User: How does a nanobody grip a site where exposed hydrophobic side chains and bare backbone lie among acidic residues? The target is holo-[acyl-carrier-protein] synthase from Exiguobacterium sp.

Target: MIVGIGVDIVELDRMARSMKQPRFLKRLLTDAEYELSQQYPLPRQIEFVSGRFAAKEAYAKAIGTGIAHGLSWRHIEILPDETGRPVMTAPFVGKIHVSISHSQTYAIAQVILEEEGHHVSS

Starting nanobody: EVQVVESGGGLVQPGGSLRLSCAASGFTFRTYILVTAWYRQAPGNQHERVAIIARDGFTNYRDSVKGRFTISRDNAKNTGYLQMNSLKSEDTAVYYCATAIRDTGARPEQEYYWGQGTQVTVSS

Structure prediction before any mutation:
């Protein structure tokens, strides 16, 4: 059963400007995400960071609490699986679906939260 | 296979306390508990999330239980706890532990498991 959905879109230029601020990446990214981002040249870093920002905002919308209510950016992690697809882990017990896309100007992400009733004891 | 088992439910008077336990087992060396949550369901109602705790100690509570309930976890024992104080009749429900597990192997996915539930009854 789908229990939440969220979408967010972000301008790559906004993200590039934010990335100039001290500690922005460390505030936004988990240690694993940060290490992965540092393997990329800057244009790819901007895409990566923008996608992660959009995905974390989409999660916050899907869960309905927003980032400001004790939920930290670093409580949400998106890492690639062995095929390169993004996989999100976050403070939610259930299936988390995430998709991220880029253009030359924007990154967009969608998050769907799903609880499966057949795994629930009754 | 990963299994989750609740314990600690029972009958208590209003204003009383109970401590629920959530023991998780069946891990490999690559798996760990990412998130533990407590849900409850009274007859005729939907599941509602009561409290959640992440591996790093982040917690969130349903408004109706804030200040009365405390979630905690013991990572060494793979066990989560819900301390329920100042219990009210509206807290009467079956309480379910739900656990999200992360496998550190080839896949960064989280998997999730639910216990069978433990009855909590608050009556005068």
């Amino acid at each position: 059963m789908i229990v939440g959905i969220g979408v967010d879109i972000v301008e790559l230029d906004r993200m590039a400007r934010s990335m100039k601020q001290p500690r922005f990446l460390k505030r936004l990214l988990t240690d694993a995400e940060y290490e992965l981002s540092q393997q990329y040249p800057l244009p790819r870093q901007i895409e990566f960071v923008s996608g992660r920002f959009a995905a974390k905002e989409a999660y916050a919308k899907a869960i309905g609490t927003g980032i400001a209510h004790g939920l930290s950016w670093r409580h949400i992690e998106i890492l690639p699986d062995e095929t390169g697809r993004p996989v999100m882990t976050a403070p939610f017990v259930g299936k988390i679906h995430v998709s991220i896309s880029h253009s030359q100007t924007y990154a967009i992400a969608q998050v769907i939260l799903e609880e499966e009733g057949h795994h629930v004891s009754s | 296979e990963v299994q989750v088992v609740e314990s600690g439910g029972g009958l208590v008077q209003p204003g009383g306390s109970l401590r629920l336990s959530c023991a998780a087992s069946g891990f490999t060396f690559r798996t760990y508990i990412l998130v533990t949550a407590w849900y409850r369901q009274a007859p005729g109602n939907q599941h509602e999330r009561v409290a959640i705790i992440a591996r790093d100690g982040f917690t969130n509570y349903r408004d109706s239980v804030k200040g009365r309930f405390t979630i905690s976890r013991d990572n060494a024992k793979n066990t989560g706890y819900l301390q329920m104080n100042s219990l009210k009749s509206e807290d009467t429900a079956v309480y379910y532990c739900a656990t999200a597990i992360r496998d550190t192997g080839a896949r960064p996915e989280q998997e999730y498991y639910w216990g069978q539930g433990t009855q909590v009854t608050v009556s005068s």

Reply: It has to cover the greasy surface while satisfying the polar groups around it. All structures and outcomes here come from a structural model, so they are plausible predictions that no measurement has checked. Numbering is sequential along each chain, not an antibody scheme. Every trial changes the best binder so far, the incumbent.

User: What does I101L+P108T+E109V do in CDR3?

Reply: I101 has no steady contact, P108 rests against target L79, D81 and V87, and E109 also meets that valine. Predicted binding is weaker, and the model cannot place the variant reliably. Loop shape may suffer, but no single change can be blamed.

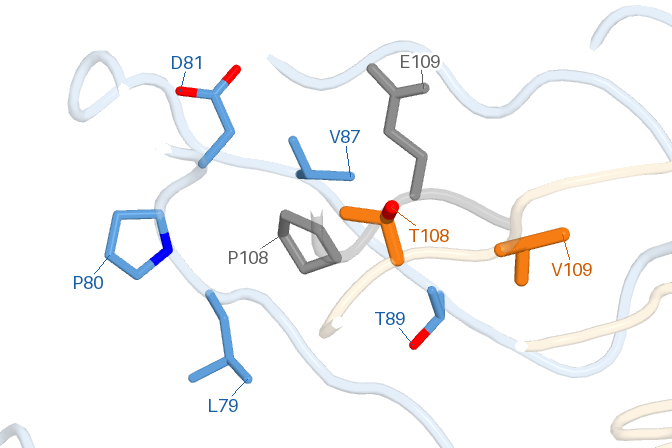
P108T and E109V near target L79, D81 and V87, with old side chains gray, new ones orange and target residues blue. Each close-up shows one of several predicted models, with close polar atoms joined by dashes; the discussion ignores those that don't recur across predictions.

User: What about A100R?

Reply: A100, in CDR3, lies against target V93. The variant comes out far behind in the prediction, with no dependable binding geometry. Arginine is probably too long and too charged for this nonpolar spot.

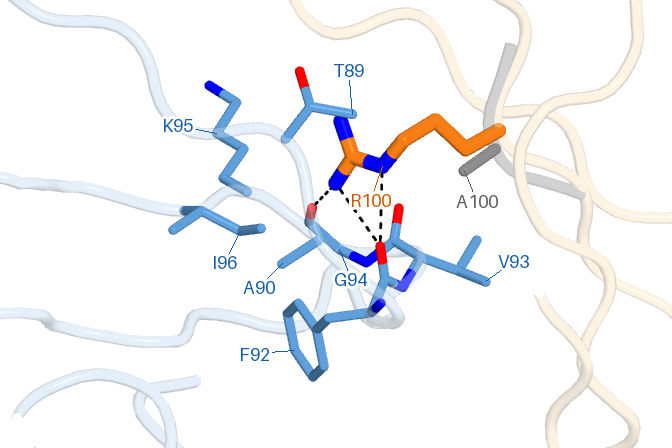
A100R beside target F92, V93 and G94.

User: And H47I+R49W+A100F?

Reply: In the framework, H47 grazes target V120 and R49 grazes target I63 and F92, while A100 meets target V93. This is a much poorer predicted binder, and its placement is uncertain. Either new aromatic ring could crowd the interface.

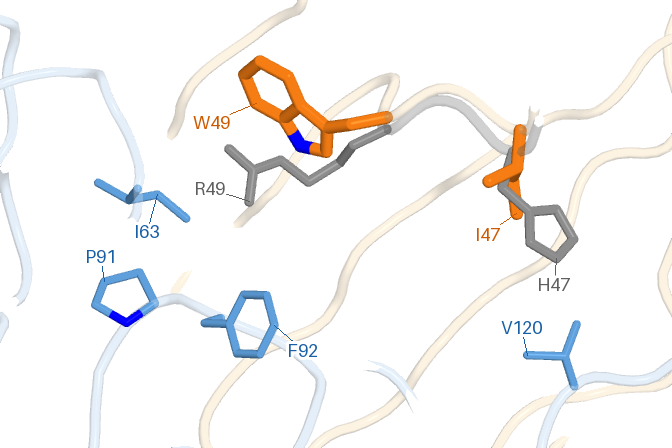
H47I and R49W, overlaid on the incumbent's pose, near target I63, F92 and V120.

User: How does R49W+I52L+A98G fare?

Reply: R49 skims target I63 and F92, I52 in CDR2 contacts target P91, and A98 in CDR3 contacts target V93. The predicted effect is strongly negative, and no clear complex emerges. Tryptophan's bulk, leucine's different branching or the missing alanine methyl might each spoil the fit.

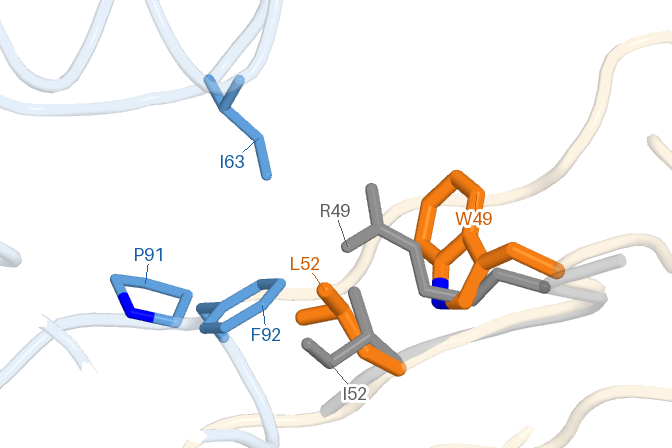
R49W and I52L, overlaid on the incumbent's pose, near target I63, P91 and F92.

User: What happens with Q110R?

Reply: Q110, in CDR3, touches target T89 and hydrogen-bonds to the backbone of target A90 and F92. Predicted binding is far weaker, with no trustworthy pose. A longer, charged side chain probably fits badly so near the target backbone.

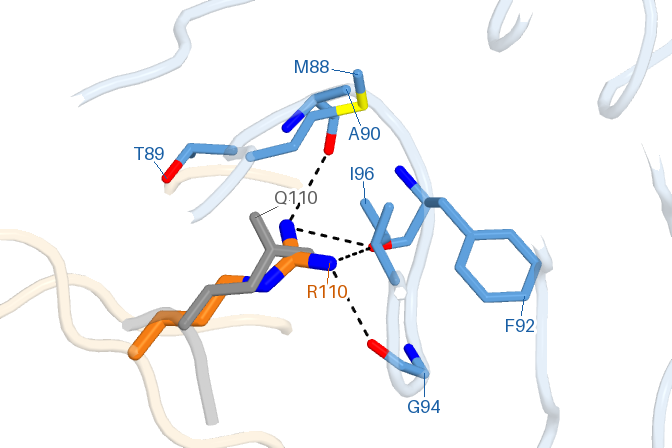
Q110R near target T89, A90 and F92.

User: And A98L+P108G+Q110M?

Reply: A98 meets target V93, P108 covers target L79, D81 and V87, and Q110 makes those backbone bonds. The combination is expected to hurt badly, and the model settles on no arrangement. Crowding, a floppier loop and lost hydrogen bonds are all candidates.

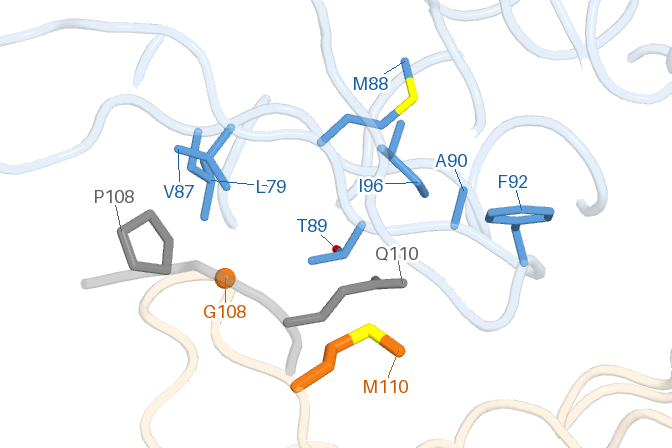
Q110M and P108G near target L79, V87, T89 and F92.

User: What about L34H+P108T+Y112N?

Reply: L34, in CDR1, brushes target T89 and A90, and P108 covers target L79, D81 and V87. Y112, in CDR3, lies along target V93, G94 and K95 and hydrogen-bonds to target E116. The variant comes out ahead in the prediction and replaces the starting design as incumbent.

H34 now contacts target T89 and bonds to the target backbone at A90, contacts that Q110 gives up. N112 lies against target V93 and G94, and both it and Q110 bond to that glycine's backbone. T108 only grazes target V87. Better pairing with exposed backbone may explain the gain, though the changes are not separated.

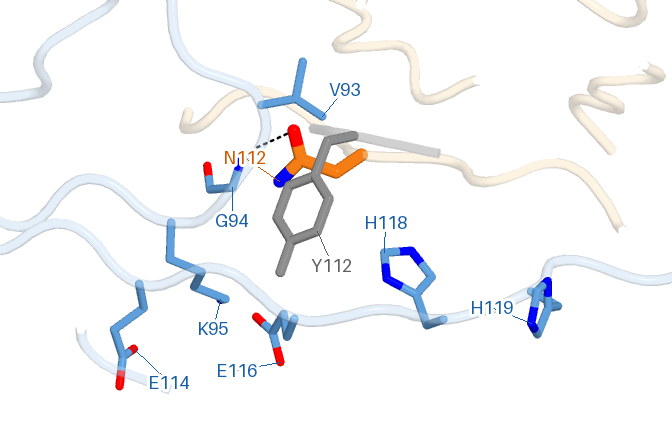
Y112N near target V93, G94, K95 and E116.

User: What does A100V do?

Reply: A100 now only skims target F92 and V93. The predicted effect is negative. V100 reaches target V93, but binder V35 loses that contact, and binder Y39 trades its bond to target E115 for contact with the same valine. The extra bulk seems to shift its neighbors.

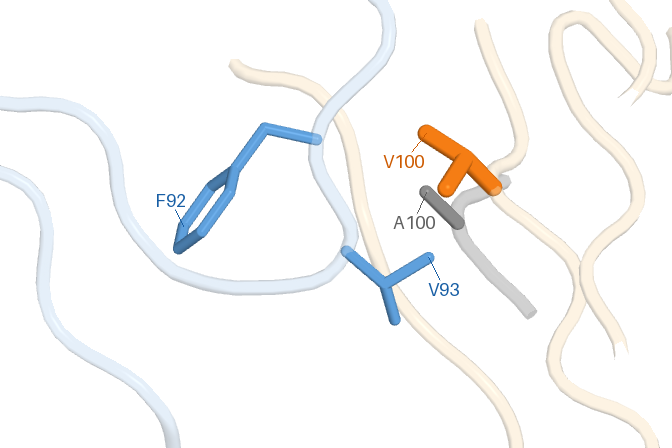
A100V beside target F92 and V93.

User: And R30S?

Reply: R30, in CDR1, has no lasting target contact. Predicted binding is essentially unchanged, so the incumbent stays. Serine finds no partner either, suggesting a position outside the interface.

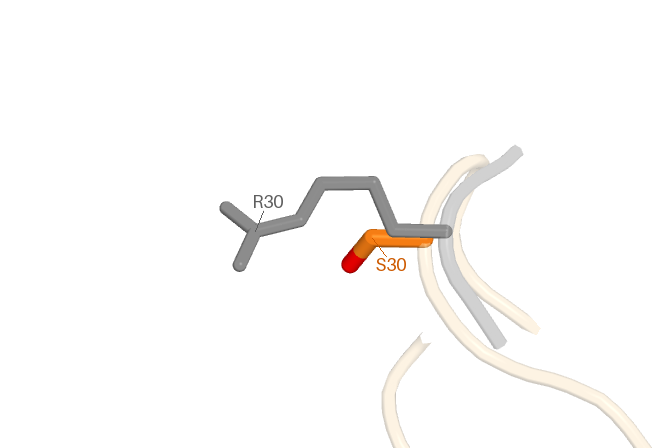
R30S, with no target residue close enough to draw.

User: How about R49T+R102Y+N112H?

Reply: R49 lightly touches target I63, I67, P91 and F92. R102, in CDR3, forms a salt bridge with target E77 and contacts target T89, while N112 bonds to target G94. The variant falls far behind in the prediction and cannot be placed with confidence. Tyrosine cannot keep the salt bridge, which is one plausible cause.

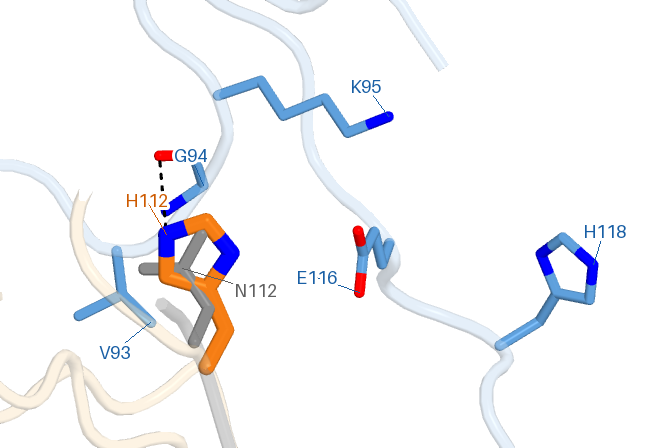
N112H near target V93, G94 and E116.

User: What does D56N do?

Reply: D56, in CDR2, hydrogen-bonds to target H75. The predicted effect is neutral, and aspartate stays. N56 rests against that histidine and bonds to its backbone, so a negative charge appears dispensable here.

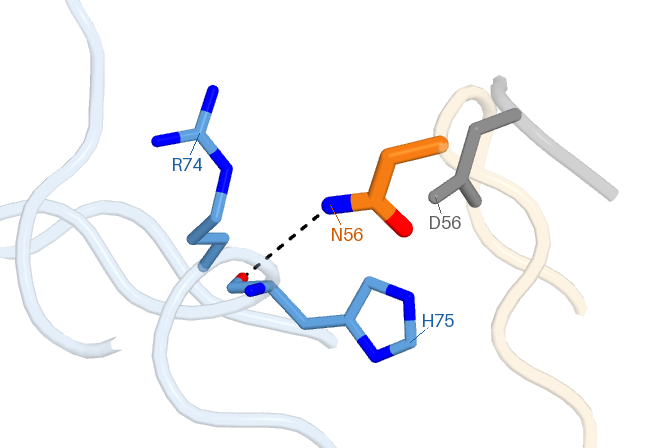
D56N beside target R74 and H75.

User: And G105Y?

Reply: G105, in CDR3, makes no steady contact. The variant comes out level in the prediction and is not kept. Some contacts shift elsewhere, but the tyrosine stays clear of the target, presumably facing solvent.

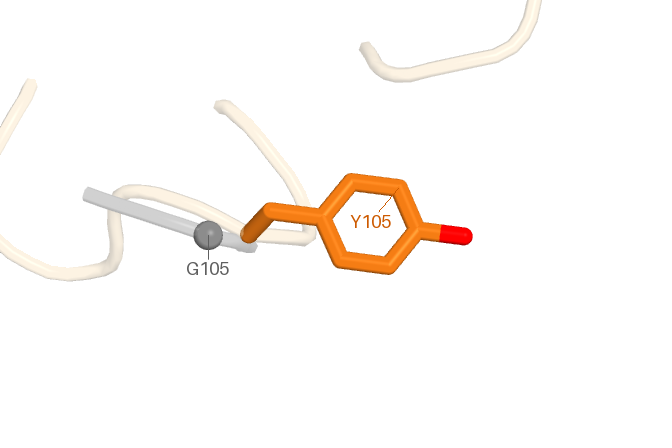
G105Y, with no target residue near enough to show.

User: What about Q110L+N112M?

Reply: Q110 bonds to the target backbone at F92 and G94, and N112 touches target V93 and bonds to the same glycine. Predicted binding is much weaker, with no reliable pose. Removing both amides may leave that backbone without polar partners.

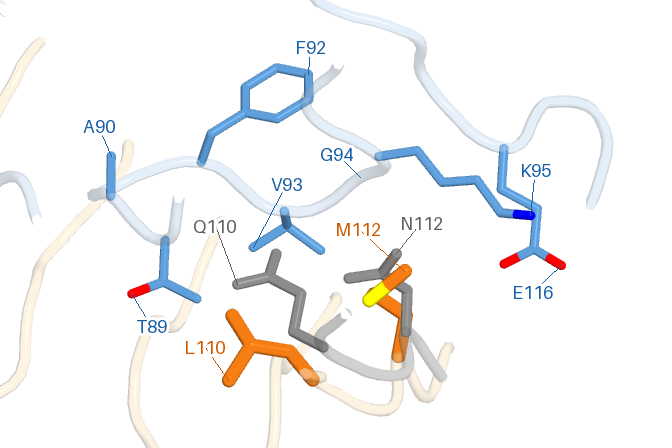
N112M and Q110L near target T89, F92, V93 and G94.

User: And Q110L+E111S?

Reply: Q110 makes those same bonds, while its neighbor E111 has no stable contact. The pair is expected neither to help nor to hurt, and is not kept. L110 leans on target T89, perhaps offsetting the lost bonds with nonpolar contact. This points to N112M, alone or combined with Q110L, as the previous trial's problem.

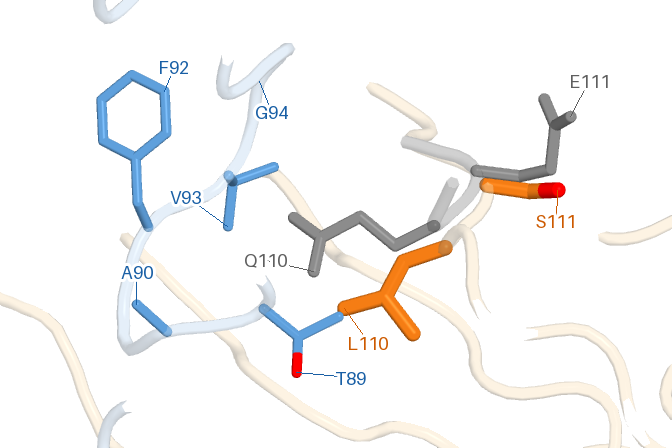
Q110L and E111S near target T89, F92 and G94.

User: How does F58Y+D103N+Q110L fare?

Reply: F58, in CDR2, nestles against target G70, L71, H75 and P91. D103, in CDR3, has no steady partner, and Q110 bonds to the target backbone. This is a better predicted binder, and all three changes carry forward.

Y58 keeps the ring's contacts, N103 stays unengaged, and L110 meets target T89. The contacts do not clearly explain the gain, though shedding a negative charge may suit this acidic site.

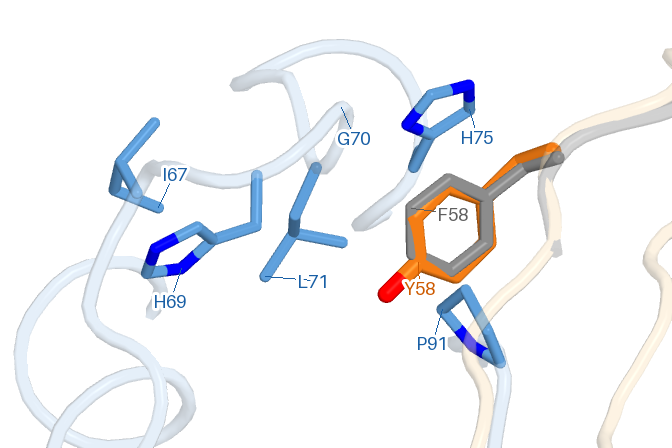
F58Y against target G70, L71, H75 and P91.

User: What does A100V do on this incumbent?

Reply: A100 still just brushes target F92 and V93. This time the change is expected to help, and it is kept. V100 and binder Y39 both contact target V93, binder H34 bonds to the backbone of target A90, and binder R107 gains a salt bridge with target E77. Binder N112 lets go of target V93 and G94.

The earlier losses at binder V35 and Y39 do not recur. Whether valine fits probably depends on the rest of the interface, since the same change hurt the prediction before.

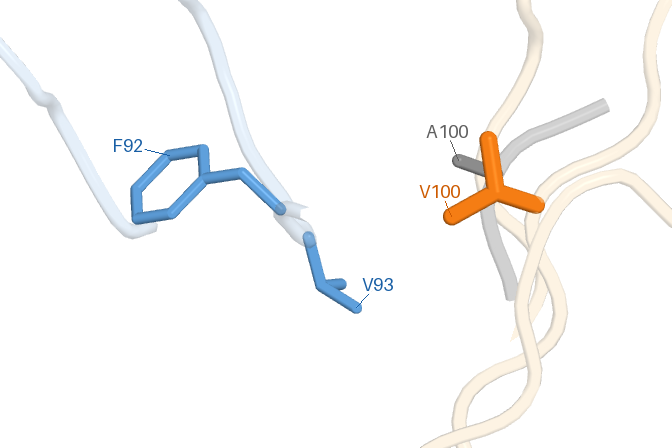
A100V next to target F92 and V93.

User: And I101L+A106R?

Reply: Neither CDR3 residue has a steady target contact. Predicted binding is stronger, making this the incumbent. R106 forms a salt bridge with target E82, while L101 remains unengaged. The new charge pair is a plausible reason, but no trial separates it from an effect of leucine on the loop.

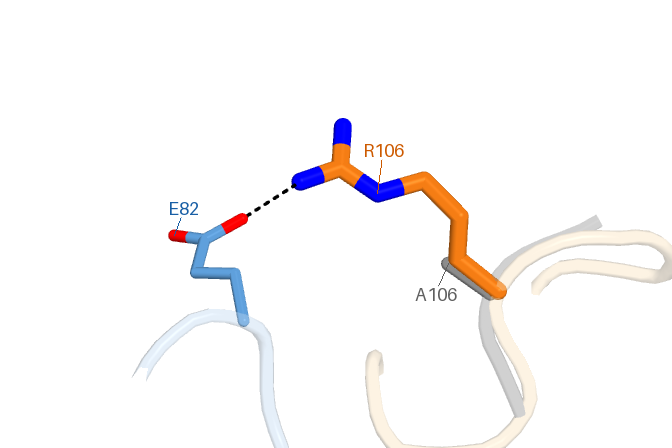
A106R beside target E82.

User: Which design is best overall?

Reply: The current incumbent, which carries L34H+F58Y+A100V+I101L+D103N+A106R+P108T+Q110L+Y112N. It comes out far ahead of the start in the prediction, with a confidently modelled interface.

Its sequence: EVQVVESGGGLVQPGGSLRLSCAASGFTFRTYIHVTAWYRQAPGNQHERVAIIARDGYTNYRDSVKGRFTISRDNAKNTGYLQMNSLKSEDTAVYYCATVLRNTGRRTELENYWGQGTQVTVSS

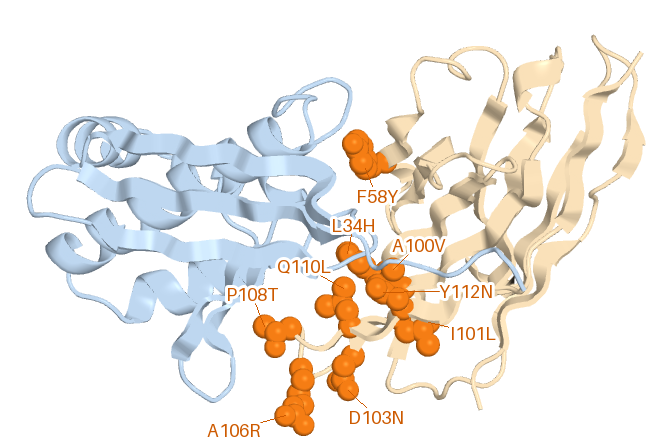
The whole final complex, with the target pale blue, the binder pale orange and side chains that differ from the start as orange spheres.

User: So what does this target want from a binder?

Reply: The predictions favor compact nonpolar side chains around target P91 and V93, supplied by binder V35, I52, A98 and V100, with an aromatic ring at binder 58 beside target L71 and H75. They also favor polar partners: binder H34 for the backbone of target A90, binder Y39 for target E115, and aspartate or asparagine at binder 56 for target H75. Binder arginines at 102, 106 and 107 complement the acidic edge at target E77 and E82.

Binder 110 accepts glutamine or leucine, and the choice of alanine or valine at binder 100 depends on context. Arginine is disfavored at both, so positive charge seems to belong near the acids and away from the hydrophobic center. Less certainly, because these changes come only in combinations, the predictions disfavor replacing binder R49, A98 or R102, or putting phenylalanine at 100 or histidine or methionine at 112.